# Recognition of a BrnT family toxin by a minibinder

The target was a BrnT family toxin from Burkholderiales.

Target sequence: MPIWDEPKRRENIRKHGYDFPGCERIFDGPVWVYEDKRVAYGELRLCAVGWFQGQVMHMTYTEREDDFQVISLREAEKYEVSKFFQEVPY

Starting binder sequence: QPPMSEEEIERQSENVFRTGIKIGMSPDEAERMKERIAAAAEEGGFTLSQFLNYASAYFRAFLERLRQ

Predicted complex (target, then binder):
């Protein structure tokens, strides 16, 4: 079950045009997950690249016990799309 | 999962076109790919998952050719 900070949700809509409800469906199909090394210590932040709403999307999130917290959701950039297709087997 | 409607196939095929452009396909190449995938989906009665898997194979093949 995804959770989020409401200011972050509004910012994501403003910046990227995507809302957070339903973001968990990115995990319904193939996904490339990697650790976001750019963030502060003490909390594991992950990036998921996968199909969402017919597009290859990039989601930044952190795992919680039984949930995850979505931090950003946007269209994947060219290099991320290319990497996704190389990393995910079929 | 139910088979995709014609409207959904068209919508998702346009997204596939945009993805092809993003990774470096020419407009002509992306259009041909879009048309072939849409036709296969219509004939085969694809679910969305089948559609996306089929499209992913095209993208992977394209990217492999670029590396050669």
């Amino acid at each position: 079950m995804p959770i989020w900070d409401e200011p972050k949700r509004r910012e994501n809509i403003r910046k990227h045009g995507y809302d957070f409800p339903g973001c968990e469906r990115i995990f319904d199909g193939p996904v490339w997950v990697y650790e976001d090394k750019r963030v502060a210590y003490g909390e594991l932040r992950l990036c998921a690249v996968g199909w969402f709403q017919g597009q290859v999307m990039h989601m930044t999130y952190t795992e919680r016990e039984d949930d995850f917290q979505v931090i950003s959701l946007r269209e994947a950039e060219k290099y991320e799309v290319s990497k996704f297709f190389q990393e995910v087997p079929y | 999962q139910p088979p995709m409607s014609e409207e959904e196939i068209e919508r998702q095929s346009e997204n596939v076109f945009r993805t092809g452009i993003k990774i470096g396909m020419s407009p002509d190449e992306a259009e041909r790919m879009k048309e072939r995938i849409a036709a296969a989906a219509e004939e085969g009665g694809f679910t969305l998952s089948q559609f996306l898997n089929y499209a992913s194979a095209y993208f992977r093949a394209f990217l492999e050719r670029l590396r050669q």

Every structure and binding outcome described here was predicted by computation rather than measured.

## Around the target's W51 and E75

The first step was the binder swap L52→E, replacing a helix 3 leucine that rested against the target's W51. It was predicted to improve binding greatly, and the variant became the template, the best design so far and the basis for further swaps. The glutamate still lay against W51, but also touched target G54 and hydrogen-bonded to its backbone. Binder Q12 and L48 now reached target Q53, and binder A55 met target W51. Glutamate probably suited this spot by offering a carbon stem to the ring and a polar tip to the neighboring loop.

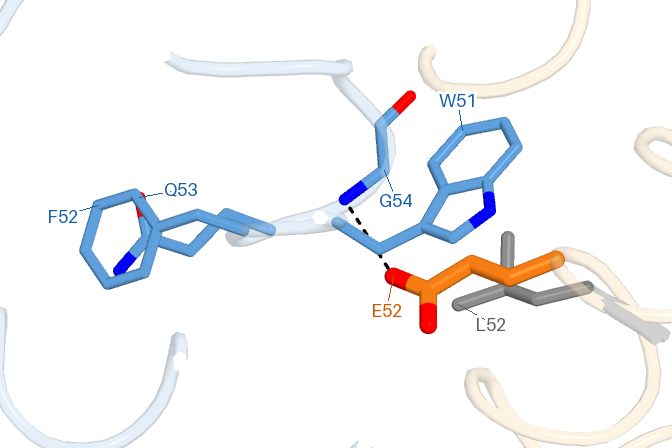
The L52→E swap near target W51, Q53 and G54, with the old side chain gray, the new one orange and target residues blue. These views use one predicted model apiece and draw its polar contacts as dashes; the text goes by what most predictions agree on, which may be fewer bonds.

The next step paired K22→V with L63→Q. In helix 1, K22 had formed a salt bridge with target E75, bonded to the backbone of A76 and leaned on K78; in helix 3, L63 had touched target S82 and F85. The variant scored far below the template and was dropped. No reliable binding arrangement emerged, so the loss of either the charge pair or the nonpolar contact could have been responsible.

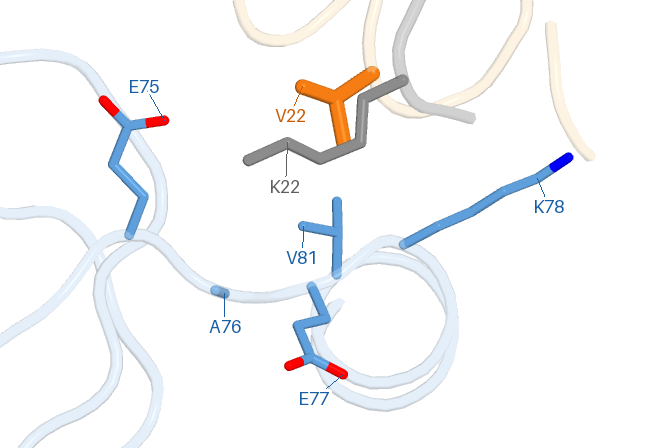
The K22→V swap beside target E75, A76 and K78.

T19→I and A57→R came together. The threonine had only grazed target V81, and the alanine had no lasting partner. The predicted effect was positive, and both swaps entered the template. I19 settled against target W51 and R57 against target Y90, although binder Q12 lost its hydrogen bond. Better coverage of either aromatic ring might explain the gain.

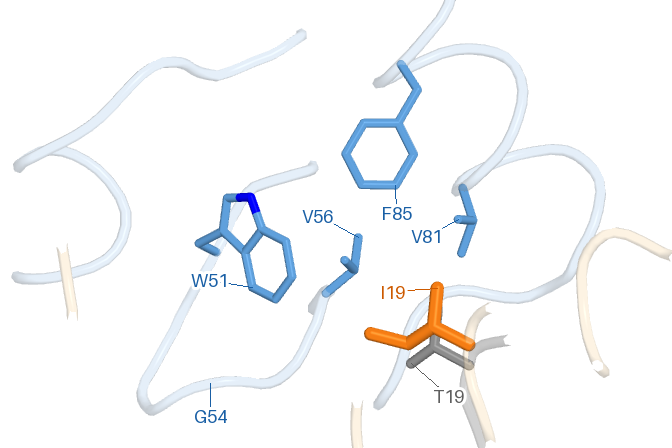
The T19→I swap among target W51, V56, V81 and F85.

## The G54 loop and the target's tail

E52→F and N53→G replaced the glutamate that contacted target W51 and G54, along with an asparagine that had no regular contact. This pair was predicted to impair binding and was not kept. Phenylalanine touched the same two residues but could not form the hydrogen bond, and binder L48, A55 and R60 each lost a contact. Glycine may also have made helix 3 less stable.

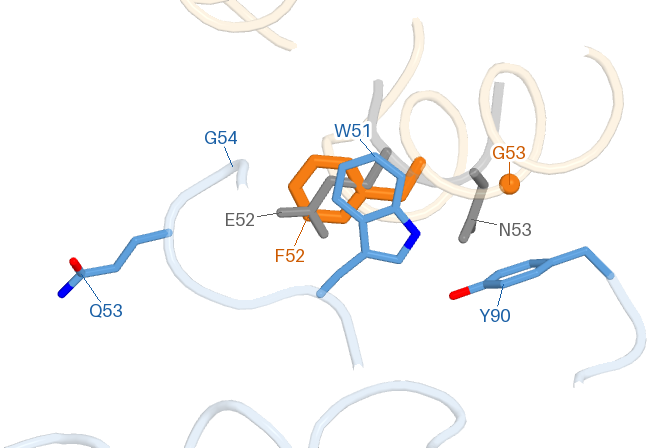
The E52→F and N53→G swaps with target W51, Q53, G54 and Y90.

Another step changed the same glutamate, E52→Y, together with R60→K. The arginine had bonded to the backbone of target F85 and V88 and lain against Y90. The design scored below the template, which stayed in place. Tyrosine preserved the contacts of position 52, including the hydrogen bond, so that bond alone did not secure the outcome. The lysine bonded to the backbone of target F85 and Q86 without reaching Y90, and binder L48 left target Q53. Either the bulkier ring or the altered hold on the tail could have been costly.

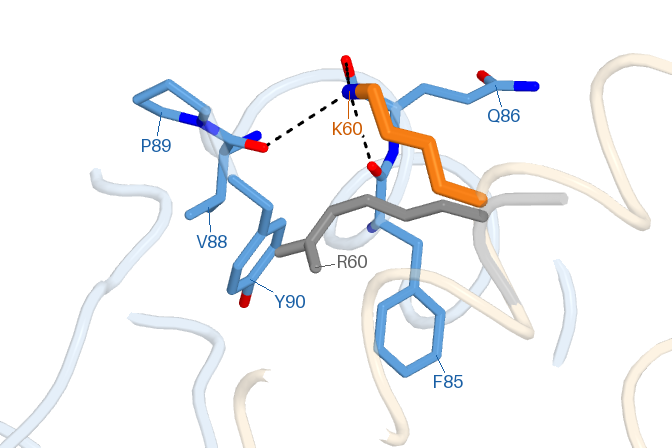
The R60→K swap near target F85, Q86, V88 and Y90.

R60→K was then combined with N53→D, changing the tail-binding arginine and the unengaged asparagine. The result scored above the template and replaced it. Here the lysine kept the backbone bonds to target F85 and V88 and nestled against both F85 and Y90, while binder N15 gained a bond to the backbone of target G54. D53 stayed clear of the target, so any contribution from it was presumably indirect. Neither swap could be credited alone.

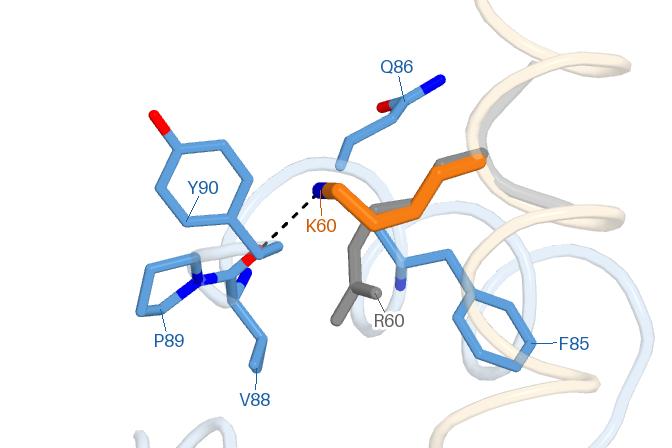
The R60→K swap alongside target F85, V88, P89 and Y90.

## The surface around W51 and F85

L63→F put an aromatic ring in place of the leucine touching target S82 and F85. The predicted effect was negative, and leucine stayed. Phenylalanine reached the same partners, while binder N15 lost its bond to target G54. The local contacts did not explain the decline, though the larger ring may have shifted the binder.

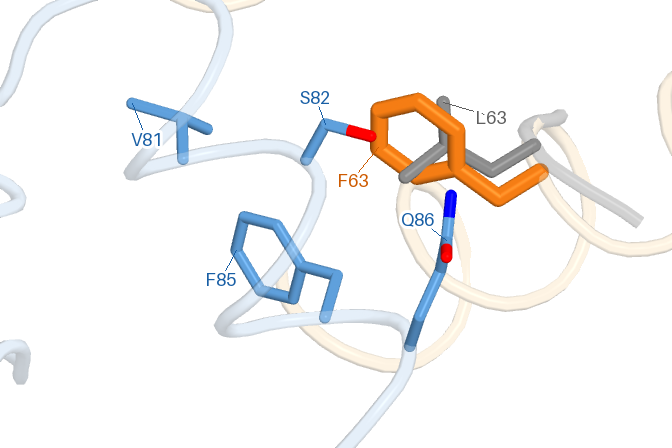
The L63→F swap next to target S82 and F85.

S56→G removed a helix 3 side chain that hydrogen-bonded to target W51 and touched F85. The swap was predicted to be damaging and was discarded. Glycine only skimmed the target's aromatic residues, and the losses extended to the salt bridge between binder K22 and target E75. Serine's small hydroxyl probably helped position the helix against the tryptophan, and glycine's flexibility may have added to the cost.

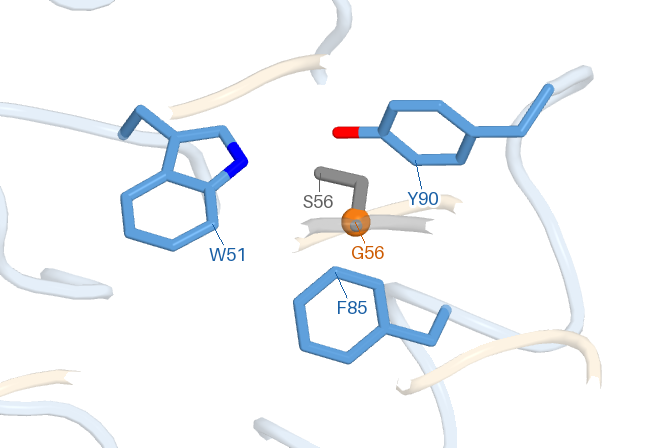
The S56→G swap facing target W51, F85 and Y90.

I19→W and L63→Q altered the isoleucine on target W51 and the leucine on target S82 and F85. Together they were predicted to impair binding severely, and neither was retained. The binder could not be placed with confidence. Tryptophan may have crowded the interface, but L63→Q had also been part of the earlier steep decline and was a suspect too.

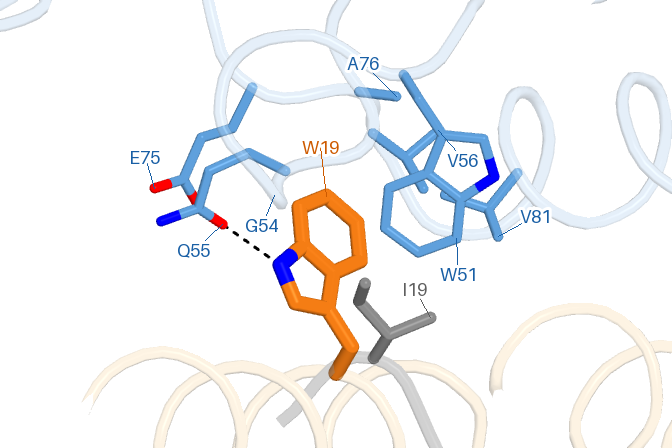
The I19→W swap amid target W51, Q55, V56 and V81.

## Polar contacts and their nonpolar neighbors

N15→L exchanged the helix 1 asparagine that bonded to the backbone of target G54 and rested on Q55. It scored below the template and was set aside. Leucine made only glancing contact with target Q53, G54 and Q55. This stretch seemed to suit an amide able to pair with its backbone better than a hydrocarbon of similar size.

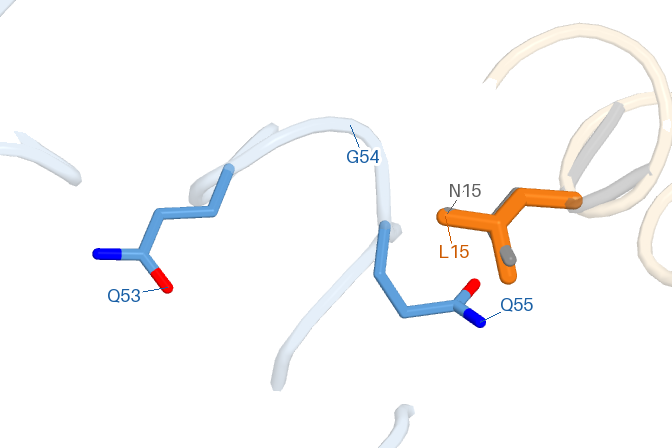
The N15→L swap by target Q53, G54 and Q55.

I19→T and K60→R restored two starting residues, replacing the isoleucine against target W51 and the lysine that held target F85, V88 and Y90. The predicted effect was negative, leaving the template unchanged. Threonine did not reach W51, and arginine kept the aromatic contacts but bonded only to V88. Either loss could have mattered, and a new salt bridge from binder R18 to target E75 did not compensate.

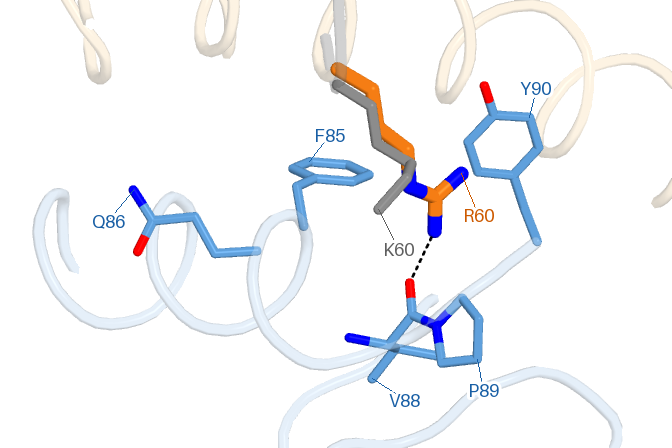
The K60→R swap with target F85, V88 and Y90.

In the following step, I23→E changed a helix 1 residue lying on target V81, and F59→Y changed a helix 3 ring touching target W51 and F85. The variant scored far below the template and was rejected. Its bound position was too uncertain to assign contacts. Both swaps brought polar groups to nonpolar contacts, where shedding water would probably be costly.

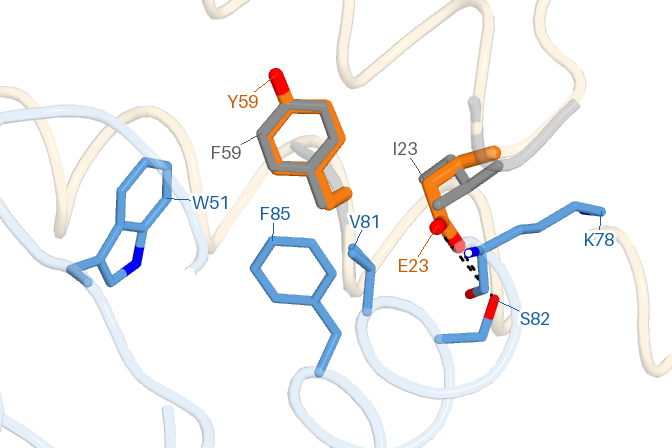
The I23→E and F59→Y swaps near target W51, V81 and F85.

E52→L and K60→R replaced two residues bonded to the target's backbone, the glutamate at G54 and the lysine at F85 and V88. This combination was predicted to impair binding and was not adopted. Leucine retained only target W51 and arginine only target Y90, while binder L48 and A55 lost their contacts. The pattern largely mirrored the first step, consistent with a preference for glutamate, although arginine may have shared the blame.

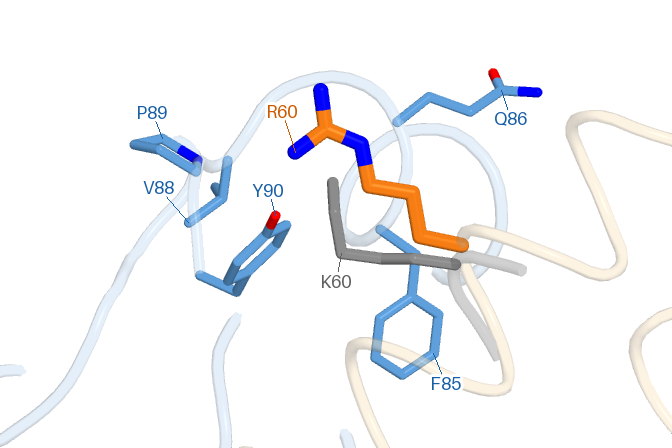
The K60→R swap beside target F85, Q86, V88 and Y90.

## Along the target's helix, from K78 to Q86

K22→E reversed the charge of the lysine that engaged target E75, A76 and K78. The predicted effect was strongly negative, so lysine remained. Glutamate still touched K78, but the salt bridge and backbone bond disappeared, as did the bond from binder N15 to target G54. Repulsion from target E75 likely compounded these losses.

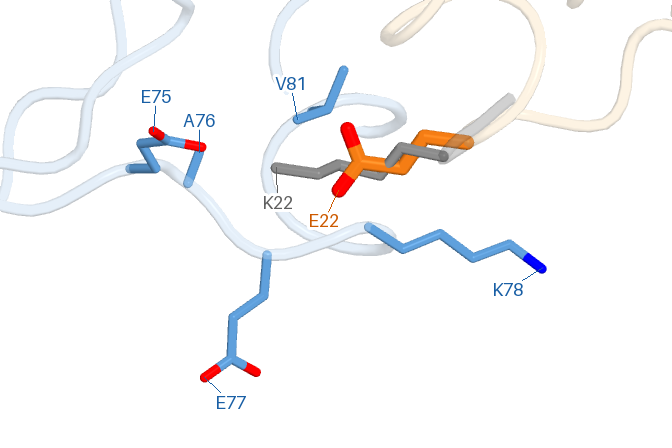
The K22→E swap close to target E75, A76 and K78.

I23→V shortened the side chain on target V81, while L63→N made the one on target S82 and F85 polar. The pair scored below the template and went no further. Valine kept its partner; asparagine traded the leucine's contacts for a bond to the S82 backbone. Binder F59 also drew away from target W51. The new bond apparently did not offset the reduced nonpolar coverage, though the two swaps were not separated.

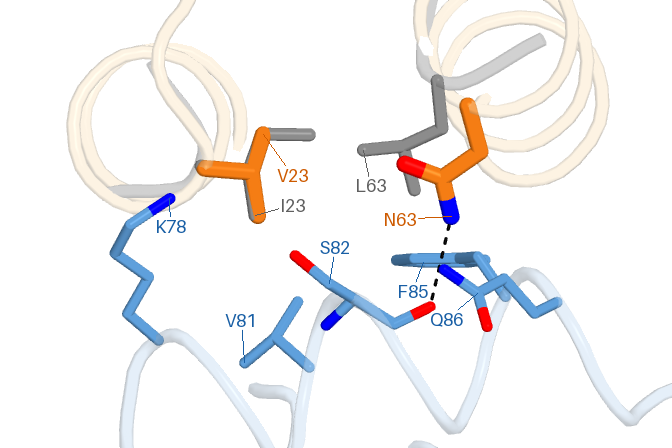
The L63→N and I23→V swaps along target V81, S82 and F85.

R18→N and F59→W changed an arginine that brushed target Q55 and the phenylalanine spanning target W51 and F85. They were predicted to be highly damaging, and the template stood. N18 had no persistent partner, and W59 touched F85 but not W51. A poor fit of the larger ring was plausible, although removing the arginine's charge could also have contributed.

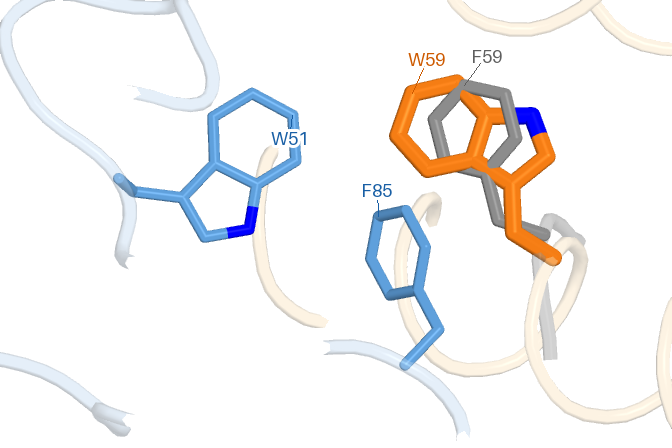
The F59→W swap with target W51 and F85.

L63→M substituted a more flexible nonpolar chain for the leucine against target S82 and F85. It was predicted to be tolerated, scoring about level with the template, which kept its leucine. Methionine touched target S82 and Q86, apparently exchanging one contact for another of similar worth.

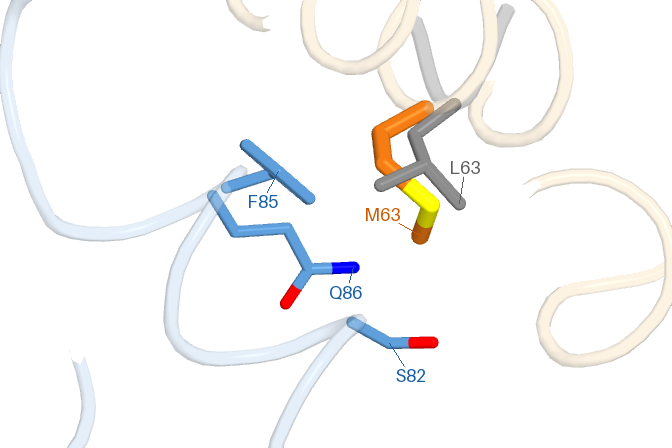
The L63→M swap near target S82, F85 and Q86.

## The whole interface

The best design was the template established in the sixth step, carrying T19→I, L52→E, N53→D, A57→R and R60→K. It scored far above the starting binder, and its interface was predicted with confidence.

Final binder sequence: QPPMSEEEIERQSENVFRIGIKIGMSPDEAERMKERIAAAAEEGGFTLSQFEDYASRYFKAFLERLRQ

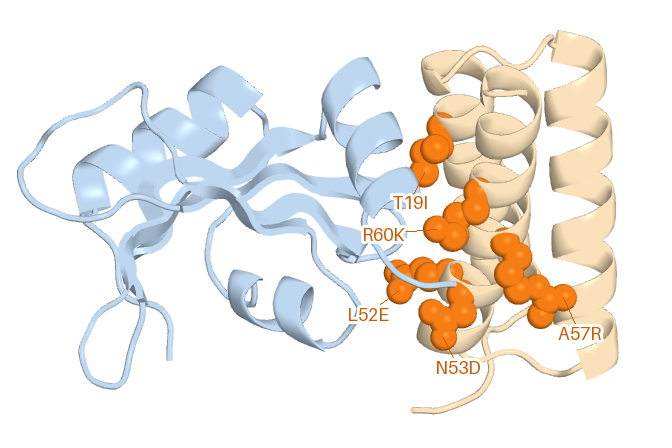
The final complex, with the target pale blue, the binder pale orange and side chains that differ from the start as orange spheres.

The predictions favored a binder that covered the target's W51, V81 and F85 with well-fitted nonpolar side chains: isoleucines at 19 and 23, phenylalanine at 59, and leucine at 63, where methionine also served. Around these they favored specific polar partners. Single swaps supported binder E52 and N15 at the target's G54 backbone, binder S56 at target W51, and positively charged binder K22 at target E75. Binder K60 held the target's tail, though its advantage was never isolated, and binder D53 and R57 made no regular contact in the final complex.

The predictions disfavored a negative charge at binder position 22, glycine at 56, leucine at 15 or 52, and phenylalanine at 63. Paired swaps also argued, less conclusively, against aromatic rings at 52, larger side chains at 19 and 59, and polar ones at 23 and 63.